The target was a cobalamin B12-binding domain-containing protein, possibly a single domain of it, with this sequence: MVLNRNKIKVLVAKPGLDGHDRGARVLCRFLRDSGYEVIYTGLHKTAEEVANAALQEDVDVLGMSFLSGAHESYVPRILDILKKNGVDLNDMVILVGGTIPEEQFKKMIDLGVDGVFIPGAPMDEISDFIDLKIKEKRDKSSDQHYFVGTKLIKAEDLV

The starting design was an 89-residue helical minibinder: SRRFRNAREFIRWLLEAARAARPSEEAKMEFYYELHELLHNFLSVFPPSSPEGKRAFRVVRAVLKDLAADKPEVLEEIEALVRYKASLE

Here is the predicted structure of the unmutated complex.
Amino acid sequence: MVLNRNKIKVLVAKPGLDGHDRGARVLCRFLRDSGYEVIYTGLHKTAEEVANAALQEDVDVLGMSFLSGAHESYVPRILDILKKNGVDLNDMVILVGGTIPEEQFKKMIDLGVDGVFIPGAPMDEISDFIDLKIKEKRDKSSDQHYFVGTKLIKAEDLV
Amino acid sequence: SRRFRNAREFIRWLLEAARAARPSEEAKMEFYYELHELLHNFLSVFPPSSPEGKRAFRVVRAVLKDLAADKPEVLEEIEALVRYKASLE
């Protein structure tokens, strides 16, 4: 498969009450400059608003940013809404960024998250992972990878 | 952003803001956004394990159990914030 980033649509979301979005805005700028089509939801979106935006825009990538622990309730709720509306998560790359405790990385992956990025992650690691994961899912590769914190791991190495 | 010298000052703001927000869902949502930001900042100075942090959170929980009874996700998110701040101690 030939990847063309301008045909990859990325939704960047800030669900919840947290008003700190500088990192999300910087990431949006980086991804746009890197050739992706990027939509930013803005602050204070509900789980339903985020899921509906991803559905209505038919996004290839959903990135969710949390700096206050809200991922614990928002990520499962958003993914459940997507699945209930007919989204096969094998057709969408799910990213979670922010202050995610290391002990929760496996739980995020088990929910259907493809990549967990901690604060300060080099942004080219995020874009490289997007390209990798899009290709893996579209090609239905038997070798699947996840990004957790600072490292890329094979699915067989999760447990 | 607003800073409070102690829990009593924070609680005075909290009770006045909650009362002012009660008449409408729009005002309530703006209050929840402001509460999240101000509590985050307050707990950076007075951590959740401190007497001031404990007192402030106890009143916040009581207020939200009443004001946000129809939106339990608001209190859940505030509780997650407190757990996050506690993890930084």

The site lay across several target loops, including Gly16 to Asp18, His44, Leu67 to Gly69 and Thr99, and neighboring helical residues such as Ala70, Glu72 and Tyr74. The binder met it with two helices. From helix 2, Tyr32, Tyr33 and His36 gathered around the target's Leu17. From helix 4, Glu77, Ala80, Arg83 and Tyr84 reached across the site.

All structures and binding effects described here were predictions from computer-generated interfaces, and none was measured. Each variant was built on, and compared with, the best design so far, called the baseline.

The first variant changed the binder's Tyr84 to Glu, and predicted affinity fell. In the baseline, this helix 4 tyrosine rested against the target's Ser68 and Thr99, whereas the variant could not be placed on the target with confidence. A broad aromatic ring can cover small polar residues at little cost. Glutamate offers less surface and is costly to strip of water, which may explain the loss.

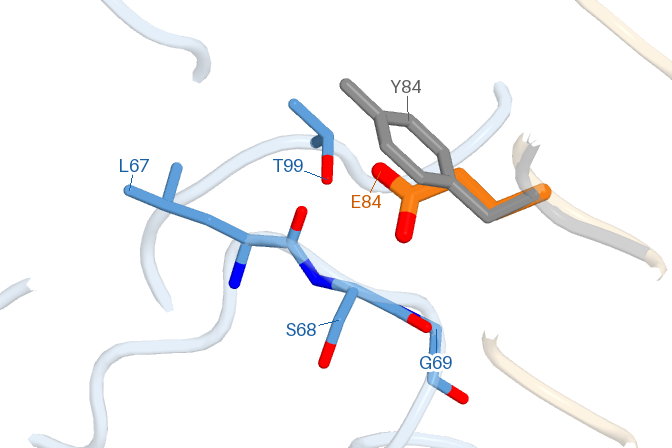
Tyr84 to Glu, overlaid on the earlier design's pose near the target's Ser68 and Thr99, with the old side chain in gray, the new one in orange and target residues in blue. Here and below, any dashes link polar atoms that lie close in one sampled model; the text counts only contacts that most of the models share.

Changing Tyr32 to Leu together with Ile78 to Leu left predicted affinity about the same. On helix 2, Tyr32 had packed against the target's Leu17, which the smaller leucine only brushed. Position 78, on helix 4, grazed Leu17 both before and after. Both replacements were hydrophobic, which may be why the looser contact was tolerated. The starting design remained the baseline.

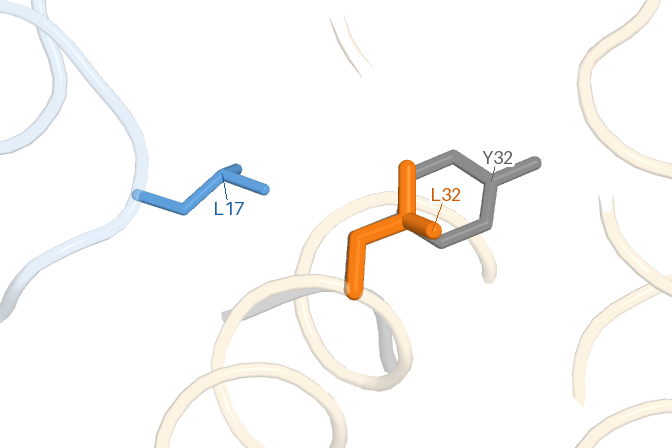
Tyr32 to Leu beside the target's Leu17.

The substitution of Glu77 to Arg was predicted to impair binding. The binder's Glu77 had nestled against the target's Gly16, Leu17, Ala70 and Tyr74, forming hydrogen bonds with the backbone of Leu17 and with Tyr74. No reliable binding position emerged with arginine. A carboxylate accepts hydrogen bonds, while arginine is a longer, positively charged donor, so it probably could not take over this role.

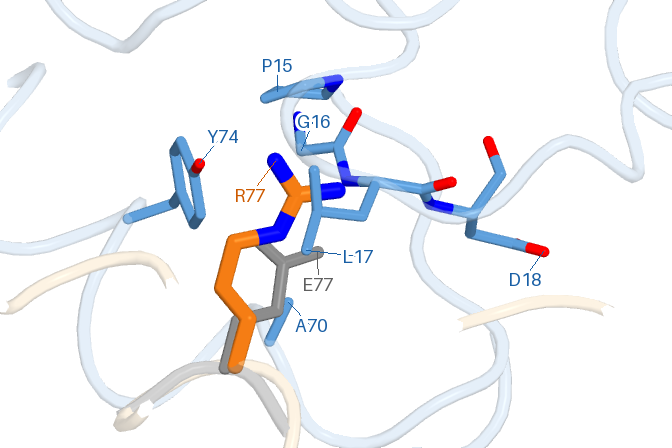
Glu77 to Arg, overlaid on the earlier design's pose among the target's Gly16, Leu17, Ala70 and Tyr74.

A variant combining Val74 to Thr and Tyr84 to His was a poorer predicted binder. The binder's Val74, on helix 4, had only skimmed the target's Leu17, while Tyr84 had covered Ser68 and Thr99. The new complex was too uncertain for its contacts to be read. Histidine's smaller, more polar ring may have covered that patch less well, consistent with the glutamate result, but the threonine could also have contributed.

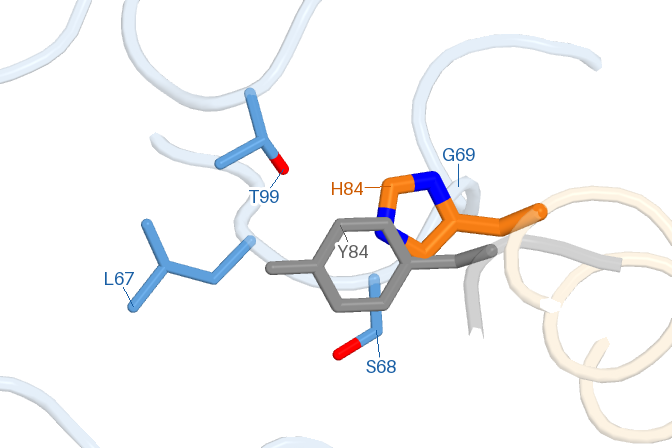
Tyr84 to His near the target's Ser68 and Thr99.

With Tyr33 to Val and Leu81 to Asn, the modelled interaction got weaker. Tyr33 had extended from helix 2 to the target's Leu17 and His44, and Leu81, on helix 4, had lightly touched Ser68. The variant had no dependable placement. Valine is probably too short to span the same target residues, and both valine and asparagine suit a helix less well than the residues they replaced. Neither substitution was tried alone.

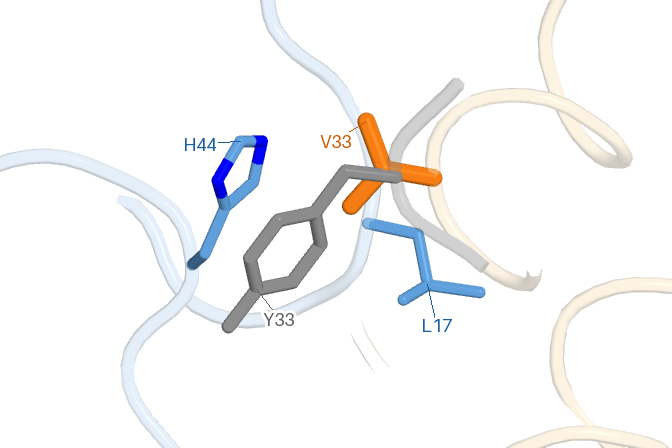
Tyr33 to Val near the target's Leu17 and His44.

Pairing Glu77 to Ala with Ala80 to Leu was expected to reduce affinity. Alanine could not make the side-chain hydrogen bonds of Glu77, and Ala80 had sat directly against the target's Gly69. Alanine opposite glycine lets two backbones approach closely, so leucine may have crowded the spot. With no trustworthy model of the complex, lost hydrogen bonds and added bulk both remained plausible causes.

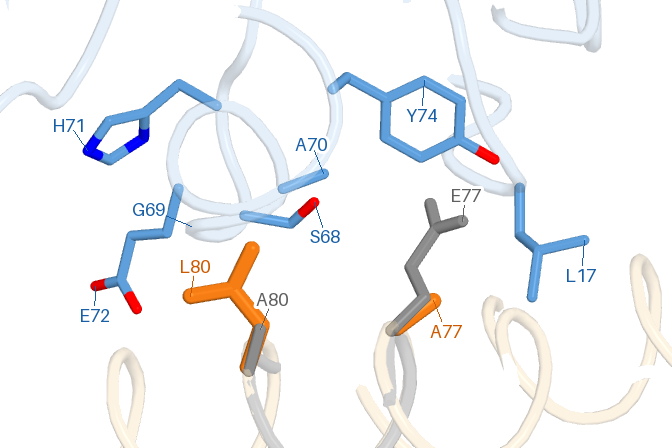
Glu77 to Ala and Ala80 to Leu, overlaid on the earlier design's pose near the target's Leu17, Gly69, Ala70 and Tyr74.

When Arg83 was changed to Ile, predicted affinity dropped. The helix 4 arginine had formed a salt bridge with the target's Glu72, and the variant's position on the target was uncertain. A short hydrocarbon side chain has nothing to offer a carboxylate, so the result suggested that this charge pairing helped to hold the binder in place.

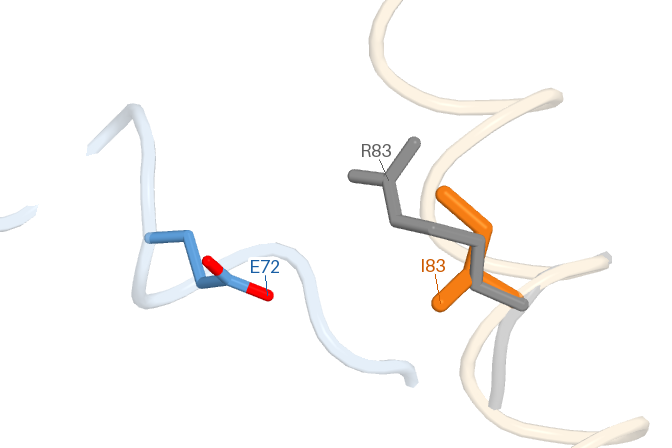
Arg83 to Ile near the target's Glu72.

The variant carrying Tyr32 to His was predicted to bind more weakly. Tyrosine had leaned on the target's Leu17, but histidine gave no convincing bound arrangement. Since leucine had been tolerated here, at least alongside the change at position 78, hydrophobic character seemed to matter more than having a ring.

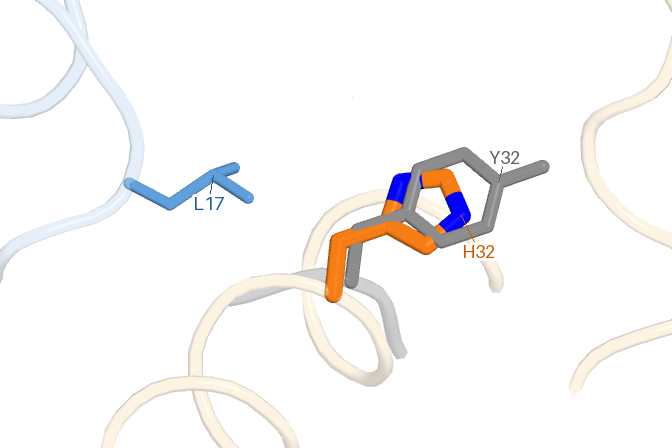
Tyr32 to His beside the target's Leu17.

Introducing Glu77 to Asp along with Leu81 to Phe weakened the modelled interaction. Aspartate kept the negative charge but was one methylene shorter, perhaps too short to reach the target's Leu17 backbone and Tyr74. Phenylalanine added bulk where Leu81 had made only glancing contact with Ser68. The variant's placement was again unreliable, and the effects of the two substitutions could not be separated.

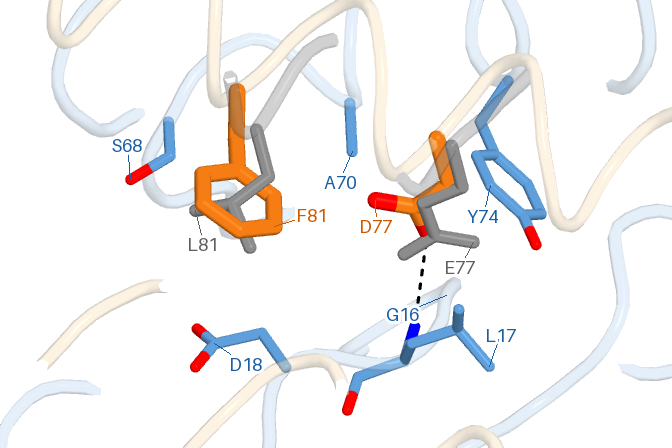
Glu77 to Asp and Leu81 to Phe near the target's Leu17, Ser68 and Tyr74.

The substitution of Ser87 to Arg was predicted to improve binding. Near the end of helix 4, the serine had made no lasting contact with the target. Arginine formed a salt bridge with the target's Glu72 and lay against Pro101. Sitting about one helical turn beyond Arg83, it faced the same acidic residue, and its length probably allowed it to combine charge pairing with nonpolar packing. This variant became the baseline.

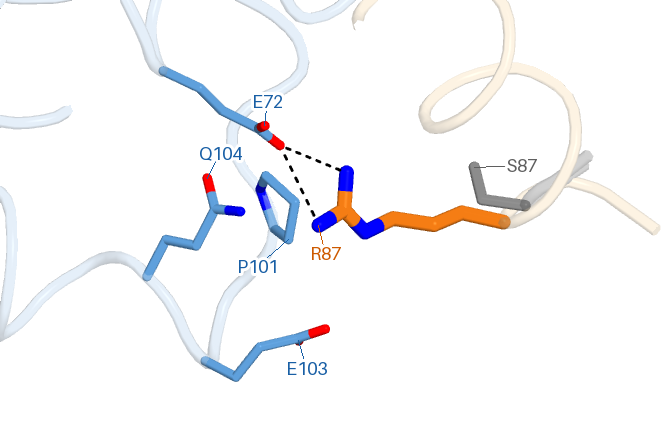
Ser87 to Arg with the target's Glu72, Pro101, Glu103 and Gln104.

On that baseline, Glu76 to Asn made little difference to predicted affinity. The binder's Glu76, on helix 4, had formed a salt bridge with the target's Arg77, while asparagine found no stable partner. Salt bridges exposed to water often contribute little, and this may have been such a case. The substitution was not kept.

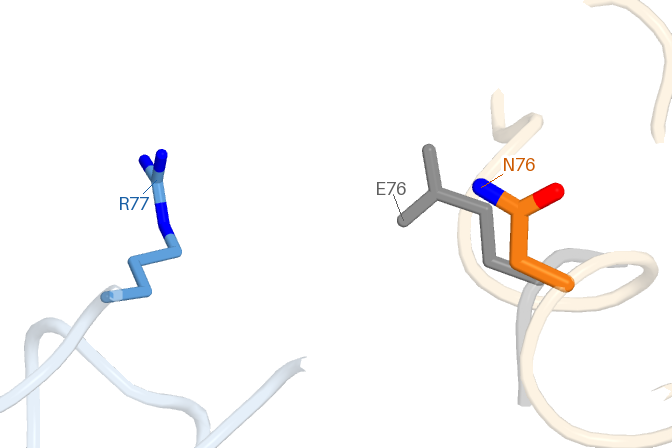
Glu76 to Asn near the target's Arg77.

Changing His40 to Ser produced a comparable predicted binder. This helix 2 histidine had been at the margin of the interface, just reaching the target's Ser68, and serine lost that contact. There was apparently little to give up, and the baseline stayed as it was.

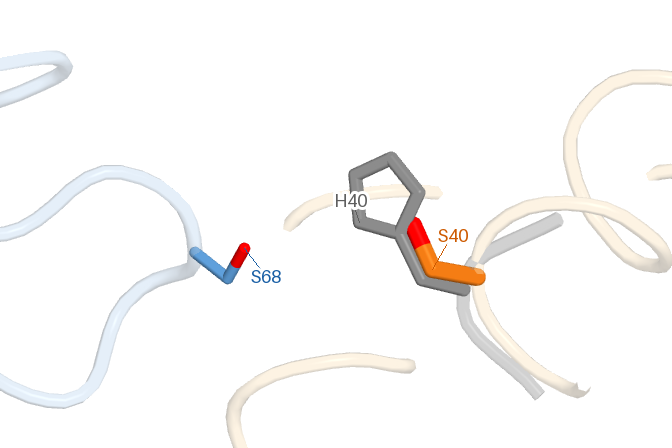
His40 to Ser near the target's Ser68.

With Ala20 to Glu and Val59 to Glu, predicted affinity rose sharply. These positions lay on binder helices 1 and 3, and neither held a steady contact with the target before or after, so the contacts did not explain the gain. An effect on the binder's fold or overall charge was conceivable, but neither substitution could be credited alone. Both joined Arg87 in the new baseline.

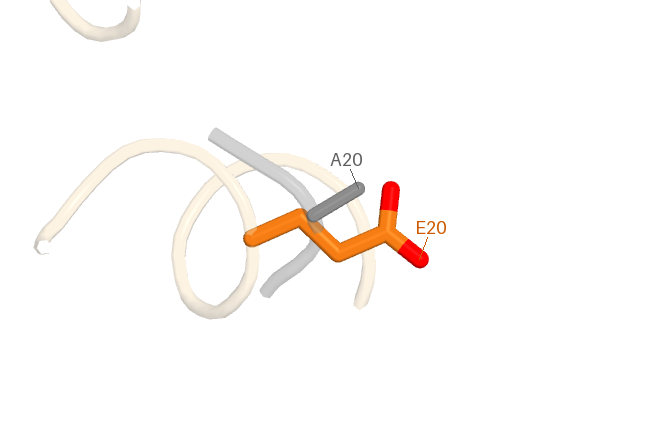
Ala20 to Glu, with no target residue close enough to be drawn.

The substitution of Tyr32 to Lys gave a far poorer predicted binder. Lysine made only faint contact with the target's Leu17, and the binder's Glu77 also lost its packing against the target's Tyr74, so the disturbance reached beyond the substituted position. Leucine had made similarly light contact without a penalty. Together with the histidine result, this suggested that the trouble lay in placing a polar or charged group beside Leu17.

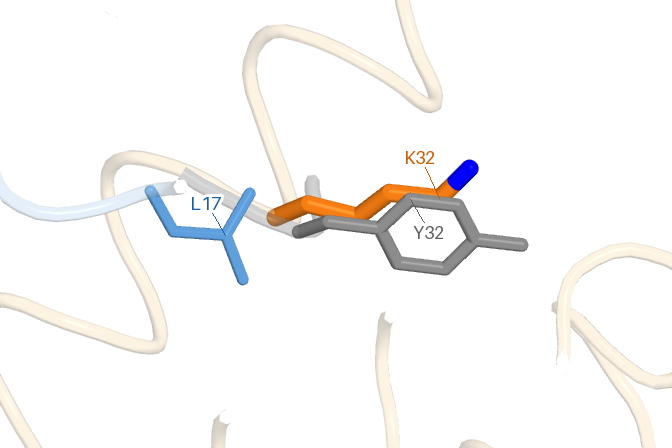
Tyr32 to Lys beside the target's Leu17.

Combining Arg83 to Leu with Arg87 to Lys was expected to lower affinity. Both arginines had formed salt bridges with the target's Glu72. Leucine made no persistent contact, while lysine merely grazed Glu72 and Gln104 and no longer packed against Pro101. Losing the charge pairing was the likely cause, in line with the isoleucine result at position 83, although lysine's own share remained unknown. The baseline was retained.

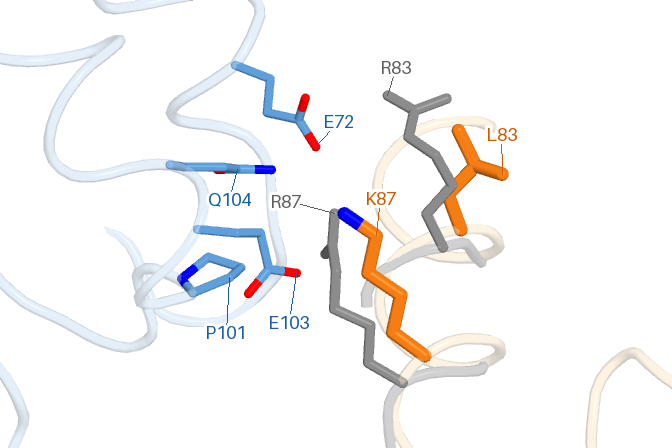
Arg83 to Leu and Arg87 to Lys near the target's Glu72, Pro101 and Gln104.

The best design carried Ala20 to Glu, Val59 to Glu and Ser87 to Arg. It was a far better predicted binder than the start, with a confidently modelled interface and this sequence: SRRFRNAREFIRWLLEAAREARPSEEAKMEFYYELHELLHNFLSVFPPSSPEGKRAFREVRAVLKDLAADKPEVLEEIEALVRYKARLE

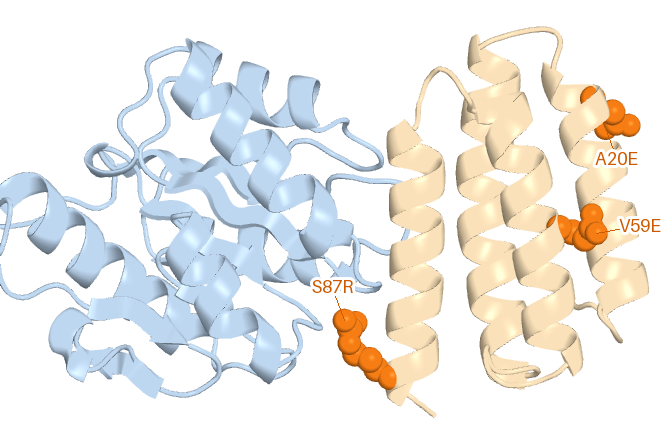
The final complex, with the target in pale blue, the binder in pale orange and the side chains that differ from the start as orange spheres.

Overall, the predictions favored hydrophobic cover for the target's Leu17, with tyrosine, or possibly leucine, at binder position 32. Tyr33 and His36 completed that cover, although Tyr33 was changed only in a pair and His36 was never varied. On helix 4, they favored Glu77 for hydrogen bonding to the Leu17 backbone and Tyr74, a large aromatic ring at position 84 over Ser68 and Thr99, and arginines at 83 and 87 facing Glu72. Less certainly, they favored a small residue at position 80 opposite Gly69. Away from the interface, the Glu20 and Glu59 pair was strongly favored for reasons that remained unclear, while positions 40 and 76 tolerated the changes tried. The choices to avoid, by these predictions, were histidine or lysine at 32, replacing the glutamate at 77, an acidic residue at 84, and a hydrophobic side chain in place of Arg83.